A helical glutamate, flanked by methionine and leucine side chains, stood out at the site on glutaredoxin against which this nanobody was designed. Structures and binding outcomes alike came from computational prediction, and none was measured. Residues are numbered sequentially along each chain, not by an antibody scheme.

Target sequence: MDTQQRIKQIVDENQVVLFMKGNAQFPMCGFSGRAVQVLKACGVDQFKTVNVLEDDEIRQGIKEFSNWPTIPQLYVKGEFVGGSDIMMEMYQSGELQQLFAAA

Starting nanobody: QVQLQESGGGLVQAGGSLRLSCAASGSISSMIRITWYRQAPGKQREWVATMLGSGRAYYASSVEGRFTLSRDNAKNTVYLQMNSLKPEDTAVYYCNLRDRPGSYWGQGTQVTVSS

In silico complex, binder last:
Amino acid sequence: MDTQQRIKQIVDENQVVLFMKGNAQFPMCGFSGRAVQVLKACGVDQFKTVNVLEDDEIRQGIKEFSNWPTIPQLYVKGEFVGGSDIMMEMYQSGELQQLFAAA
Amino acid sequence: QVQLQESGGGLVQAGGSLRLSCAASGSISSMIRITWYRQAPGKQREWVATMLGSGRAYYASSVEGRFTLSRDNAKNTVYLQMNSLKPEDTAVYYCNLRDRPGSYWGQGTQVTVSS
Repeated sequence: MDTQQRIKQIVDENQVVLFMKGNAQFPMCGFSGRAVQVLKACGVDQFKTVNVLEDDEIRQGIKEFSNWPTIPQLYVKGEFVGGSDIMMEMYQSGELQQLFAAA
Repeated sequence: QVQLQESGGGLVQAGGSLRLSCAASGSISSMIRITWYRQAPGKQREWVATMLGSGRAYYASSVEGRFTLSRDNAKNTVYLQMNSLKPEDTAVYYCNLRDRPGSYWGQGTQVTVSS
């Protein structure tokens, strides 16, 4: 499918991708805002954002791509890592920091 | 519902090796991640290692180079190979599995490393 291939290209071409509502400067929901803050707290200052509010095909397609029902969604080196709740759990345990340090 | 059972713990001399198993009651081929934690008496639970759904693994700095994750999807089991064990590795080891519907924990397996 074109949408699934478009998503795969985005996540394969960028080391860190966050599918979110809004963008990093202006998140449009609390979960998306929290995800941005967690990435910045890990020292990840440059990451690709995809604003799903601008593309309904991507918004619905990303849920199928990951088999994960919610936004935001974090991808690292082409792999789905989690949404806002998983990112927070990983940050609190030190796991997320180590994921980025092992690059 | 998925149930997890850790095994393979025991008493080992410093420098020795153990292989822990985390066996799931259902398929792990669709898991998002399996994570090992450990907890020594009187200390906070500590992240040890994670395997993502792809099989990509990463490790806490305290165990990197000594511990290796692997999996056998046919047996629905993830393994933690622990080499060059130190007394500081003494703890109860727990596995946690995340999939789309949930988060599941095992009961833990004791690892004791004597000097």

In the starting model, that glutamate, target Glu95, formed a salt bridge with binder Arg33 and hydrogen bonds with binder Thr50 and Tyr58. The site also took in the target's helical Ile86, Glu89, Met90, Gln98 and Leu99, strand residues Glu79 to Val81, and loop residues Asn67 to Pro69. All changes were made in the binder, each on the running best.

## Design 1: Thr35→Val

Set against the starting nanobody, the Thr35→Val variant was predicted to bind better. Thr35, in CDR1, had only grazed target Glu95, and valine made no lasting contact with the target, so the contacts did not explain the gain. Valine replaces threonine's hydroxyl with a methyl group, which may have suited the binder's own packing. This design became the running best.

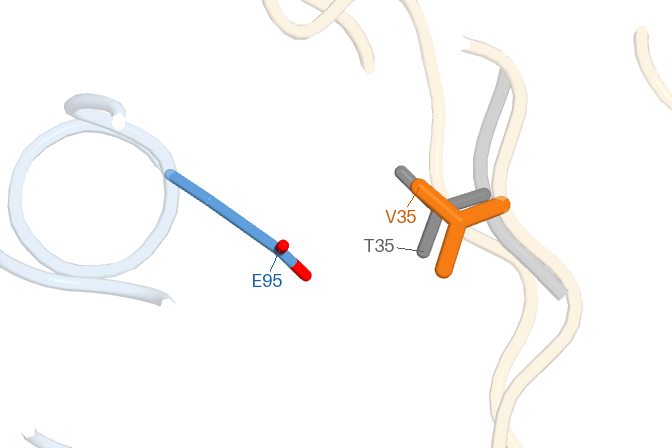
Thr35→Val near target Glu95, with the old side chain in gray, the new one in orange and target residues in blue. Throughout, dashed lines are the polar contacts of just the one model drawn; the discussion ignores those that don't recur across predictions.

## Design 2: Tyr59→Asp

All told, the Tyr59→Asp variant bound more weakly in the model. Tyr59, in CDR2, had hydrogen-bonded to target Gln98 through its backbone, whereas aspartate scarcely reached that residue. A new salt bridge between binder Arg56 and target Glu79 evidently did not compensate. Added negative charge may have been unwelcome near this acidic site, and the change was set aside.

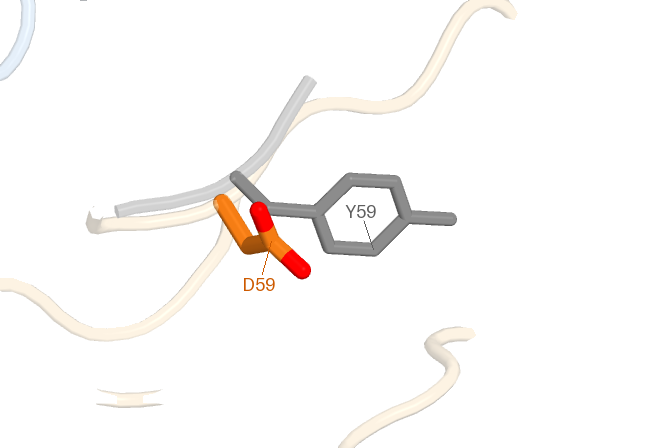
Tyr59→Asp, with no target residue close enough to be drawn.

## Design 3: Arg33→Lys

With Arg33→Lys, predicted binding held steady. The CDR1 arginine had lain against target Ile86 and Met90 while pairing with Glu95. Lysine gave up these contacts and hydrogen-bonded to the backbone of target Phe80. Elsewhere, binder Trp47 gained contact with target Gly94, and binder Arg100 left target Trp68. The original salt bridge thus seemed replaceable, at least with the positive charge preserved. Arginine was retained.

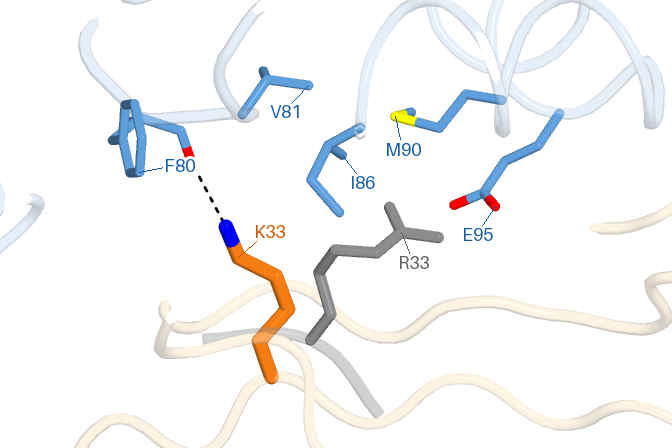
Arg33→Lys with target Phe80, Val81, Ile86, Met90 and Glu95.

## Design 4: Tyr59→Asn

Introducing Tyr59→Asn left computed binding intact. Asparagine, close to aspartate in shape but uncharged, kept the backbone hydrogen bond to target Gln98. This suggested that the aromatic ring was dispensable and that aspartate's charge had been the difficulty. The running best was unchanged.

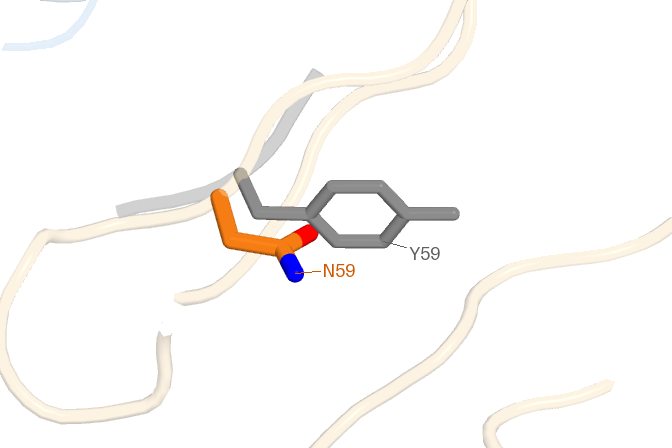
Tyr59→Asn, with no target residue within drawing range.

## Design 5: Gly53→Tyr

The Gly53→Tyr variant brought neither gain nor loss in the prediction. Glycine had sat at the margin of the interface in CDR2, just brushing target Glu79, and tyrosine found no stable partner on the target. The ring apparently had room but nothing to bind, and it was not carried forward.

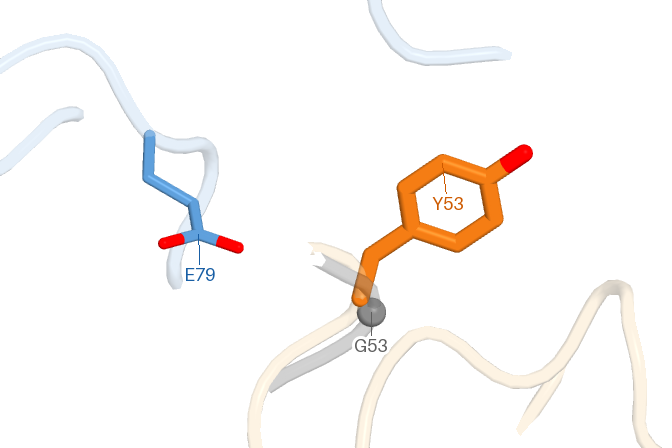
Gly53→Tyr beside target Glu79.

## Design 6: Tyr58→Phe

With Tyr58→Phe, the nanobody was expected to bind just as tightly. Removing the hydroxyl from this CDR2 residue eliminated its hydrogen bond to target Glu95. The ring still rested against Glu95 and Leu99 and now also met target Gln98, while binder Arg33 lost contact with target Met90. The hydrogen bond appeared to contribute little, perhaps because the glutamate had other partners. Tyrosine stayed in place.

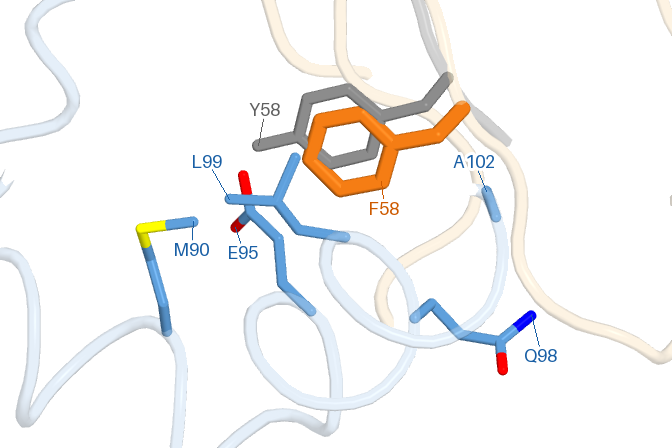
Tyr58→Phe with target Met90, Glu95, Gln98, Leu99 and Ala102.

## Design 7: Thr50→Ser/Tyr58→Leu

Compared with the running best, the Thr50→Ser/Tyr58→Leu variant was indistinguishable in predicted binding. Serine preserved the hydrogen bond from CDR2 position 50 to target Glu95, though not threonine's close packing against it. Leucine also let go of Glu95 but stayed against target Leu99. A hydroxyl at 50 and a nonpolar contact at 58 seemed sufficient, although the changes were not tested separately. Neither was adopted.

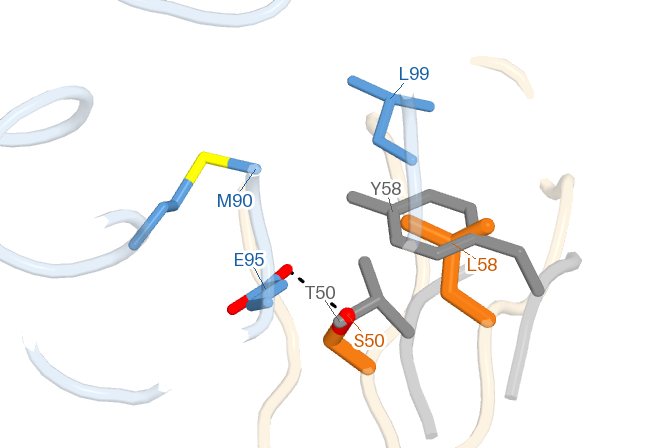
Thr50→Ser/Tyr58→Leu with target Met90, Glu95 and Leu99.

## Design 8: Asp99→Tyr

Overall, the Asp99→Tyr variant was computed to bind more weakly. The CDR3 aspartate had made only glancing contact with target Trp68, and tyrosine made none that persisted. So small a difference did not account for the loss. Aspartate may have helped shape the loop between binder Arg98 and Arg100, which both contacted the target, and it was kept.

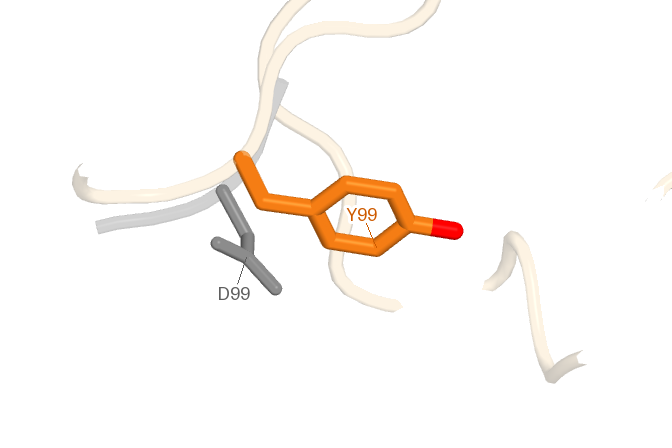
Asp99→Tyr, with no target residue near enough to appear.

## Design 9: Tyr59→Ser

After Tyr59→Ser, modelled binding stayed level with the running best. Like asparagine, serine maintained the backbone hydrogen bond to target Gln98. A small, neutral, polar side chain again appeared adequate where the contact ran through the main chain. The change was not taken up.

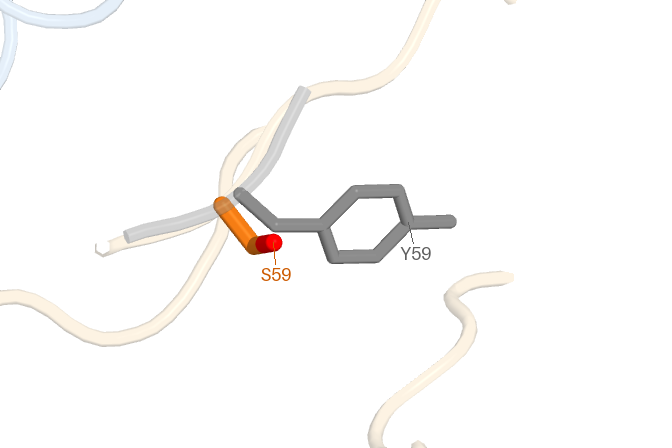
Tyr59→Ser, with no target residue close enough to be shown.

## Design 10: Tyr59→Leu

Introducing Tyr59→Leu lowered predicted binding. The backbone hydrogen bond to target Gln98 survived, and binder Glu64 gained a hydrogen bond to the same residue, so the contacts offered no explanation. Taken together, the variants suggested that position 59 preferred an uncharged side chain bearing a polar group, as tyrosine, asparagine and serine all do. Leucine was discarded.

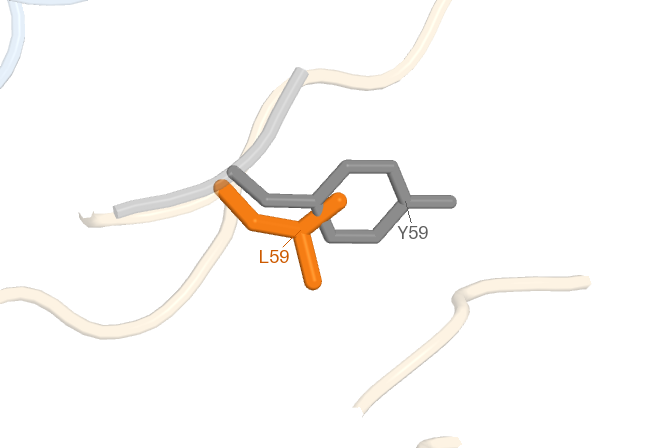
Tyr59→Leu, with no target residue in drawing range.

## Design 11: Tyr58→Thr

The Tyr58→Thr variant was neither ahead nor behind in computed binding. Threonine lost tyrosine's hydrogen bond and packing with target Glu95 but still touched target Leu99. That contact was shared by phenylalanine and leucine too, suggesting that it mattered more than ring or size. The running best stood.

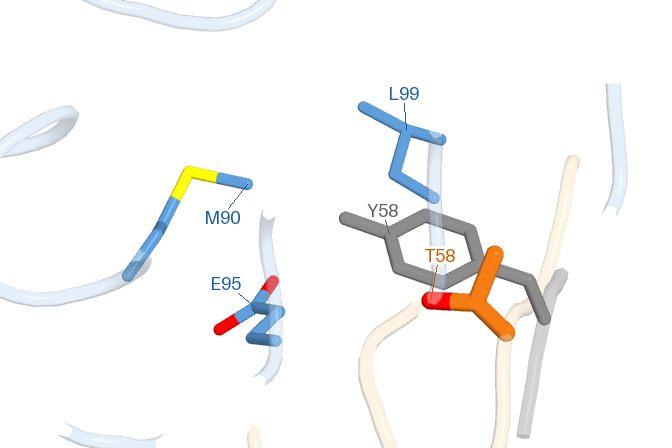
Tyr58→Thr with target Met90, Glu95 and Leu99.

## Design 12: Leu52→Phe/Tyr58→Ile

With Leu52→Phe/Tyr58→Ile, the nanobody was expected to bind more tightly. Leu52, in CDR2, had leaned only on target Glu79, whereas phenylalanine also reached target Met90 and Leu99. Isoleucine at 58 kept the Leu99 contact and relinquished Glu95. In CDR3, binder Pro101 settled against target Trp68 and Pro69 as binder Arg100 left Trp68.

The larger ring plausibly covered the nonpolar surface of Met90 and Leu99 more fully, perhaps using room freed at position 58. Neither change was tested alone, so the credit belonged to the pair. Both entered the running best.

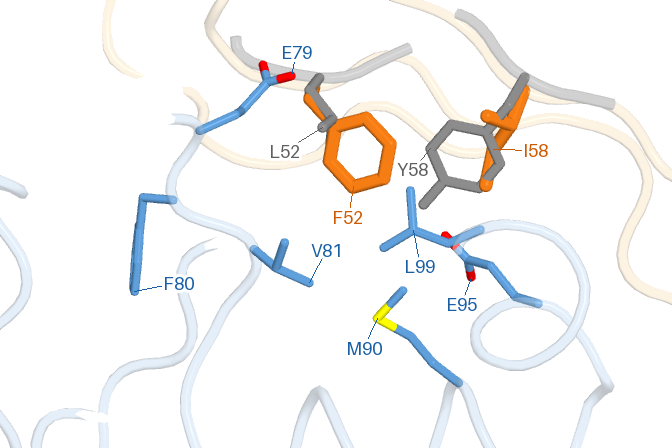
Leu52→Phe/Tyr58→Ile with target Glu79, Phe80, Val81, Met90, Glu95 and Leu99.

## Design 13: Val35→Thr

Against the new running best, the Val35→Thr reversion was predicted to be inferior. Neither residue held a contact with the target. However, binder Pro101 came away from target Trp68 and Pro69, and binder Arg56 moved near the similarly charged target Lys77. Valine had now been favored in both backgrounds, consistent with an indirect effect on the binder's shape, and it was retained.

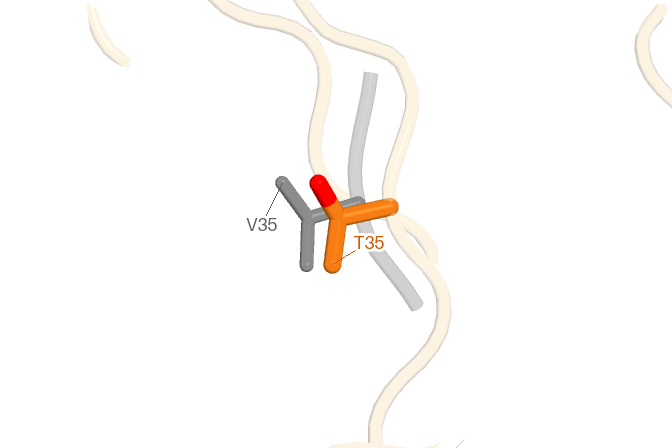
Val35→Thr, with no target residue close enough to be drawn.

## Design 14: Arg33→Glu

In sum, the Arg33→Glu variant bound far more weakly in the model. The salt bridge to target Glu95 and the packing against Ile86 and Met90 disappeared, leaving glutamate only skimming target Phe80 and Val81. Binder Ile32 lost target Trp68 and Phe80, binder Thr50 no longer packed against Glu95, and binder Arg56 approached the positive target Lys77. Binder Arg98 took up contacts with Met90 and Glu95 without rescuing the design.

Since lysine had been tolerated without the salt bridge, the likely cause was a negative charge placed near the target's acidic residues. Arginine remained.

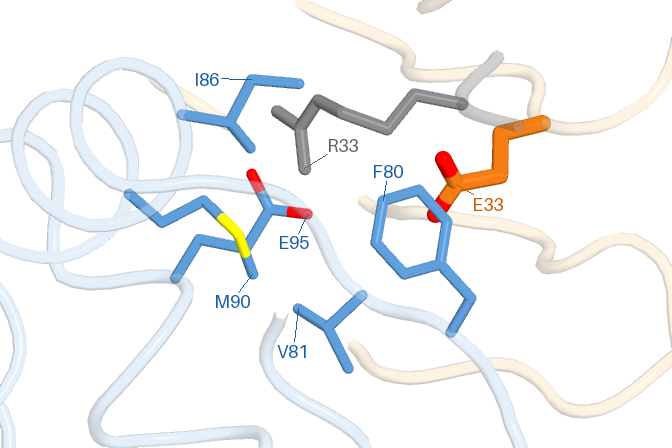
Arg33→Glu with target Phe80, Val81, Ile86, Met90 and Glu95.

## Design 15: Ala57→Thr

With Ala57→Thr, computed binding was essentially unchanged. Neither side chain at this CDR2 position engaged the target consistently. Binder Pro101 lost its contact with target Trp68 at no evident cost. The change was not carried forward.

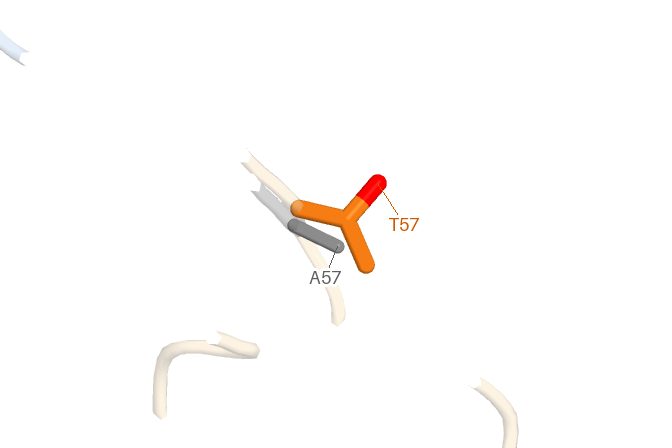
Ala57→Thr, with no target residue near enough to be shown.

## Design 16: Pro101→Ala

Introducing Pro101→Ala raised predicted binding. The CDR3 proline had rested against target Trp68 and Pro69, while alanine made no sustained contact, and binder Arg100 returned to Trp68. Removing proline's backbone constraint may have let the loop lay arginine's long side chain against the indole ring, a commonly favorable pairing. This design became the running best.

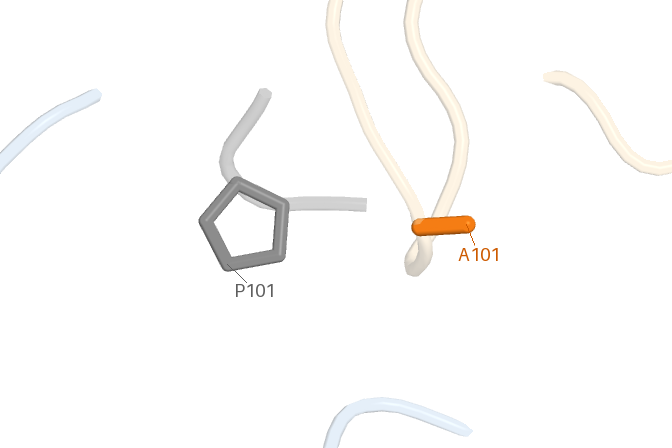
Pro101→Ala, with the old binder laid onto the new pose and no target residue close enough to be drawn.

## Design 17: Tyr59→Asn

Tested on this later background, the Tyr59→Asn variant showed no predicted gain or loss. The backbone hydrogen bond to target Gln98 again persisted, supporting the view that a neutral polar residue could stand in for tyrosine. The running best was left as it was.

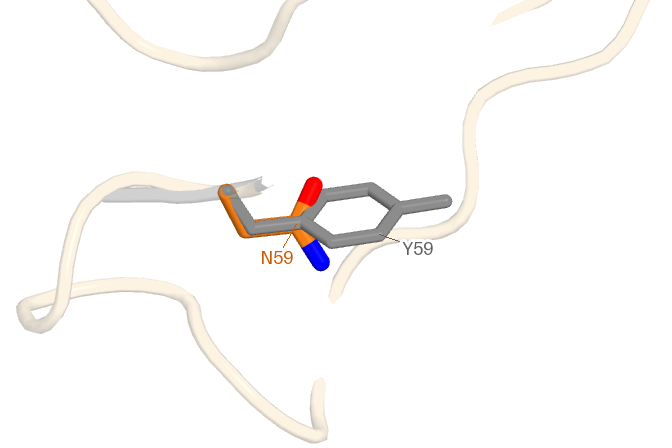
Tyr59→Asn, with no target residue within drawing range.

## The final design

The best design overall was design 16, which carried Thr35→Val/Leu52→Phe/Tyr58→Ile/Pro101→Ala. It was predicted to bind far better than the starting nanobody, and its interface was modelled with confidence.

Final nanobody: QVQLQESGGGLVQAGGSLRLSCAASGSISSMIRIVWYRQAPGKQREWVATMFGSGRAIYASSVEGRFTLSRDNAKNTVYLQMNSLKPEDTAVYYCNLRDRAGSYWGQGTQVTVSS

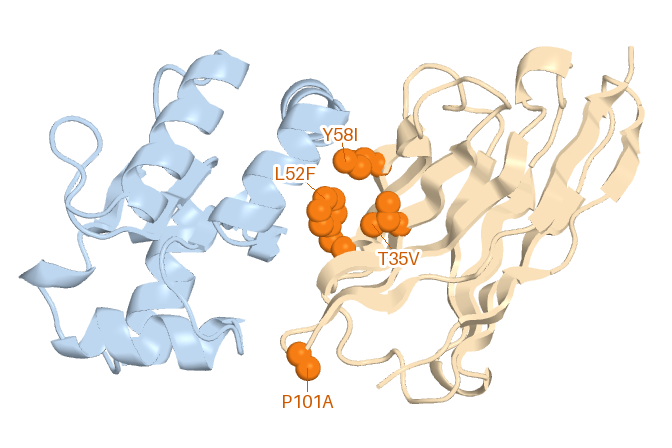
The whole final complex, with the target in pale blue, the binder in pale orange and side chains that differ from the start as orange spheres.

## What the target wants from a binder

The predictions favored positive charge and hydrogen-bond donors facing the target's acidic residues. Binder Arg33 paired with target Glu95 and lay across Ile86 and Met90, with lysine an acceptable substitute. A hydroxyl at binder position 50 also met Glu95, and framework Trp47 rested against Glu95 and Gln98. Binder Ser54 hydrogen-bonded to target Glu79, and binder Arg98 bridged to target Asp85 and Glu89, although Trp47, Ser54 and Arg98 were never varied.

Over target Met90 and Leu99, the models favored nonpolar cover, best supplied by binder Phe52 together with Ile58; position 58 needed neither a ring nor a hydroxyl. Target Trp68 was met by binder Ile32 and Arg100, with alanine preferred to proline at 101. Valine was preferred at binder position 35 despite making no direct contact, and position 59, which bonded to target Gln98 through its backbone, accepted tyrosine, asparagine or serine.

The predictions argued most strongly against negative charge at binder position 33. They also disfavored aspartate or leucine at 59, threonine at 35 and tyrosine in place of Asp99, while added bulk at 53 or 57 brought no benefit.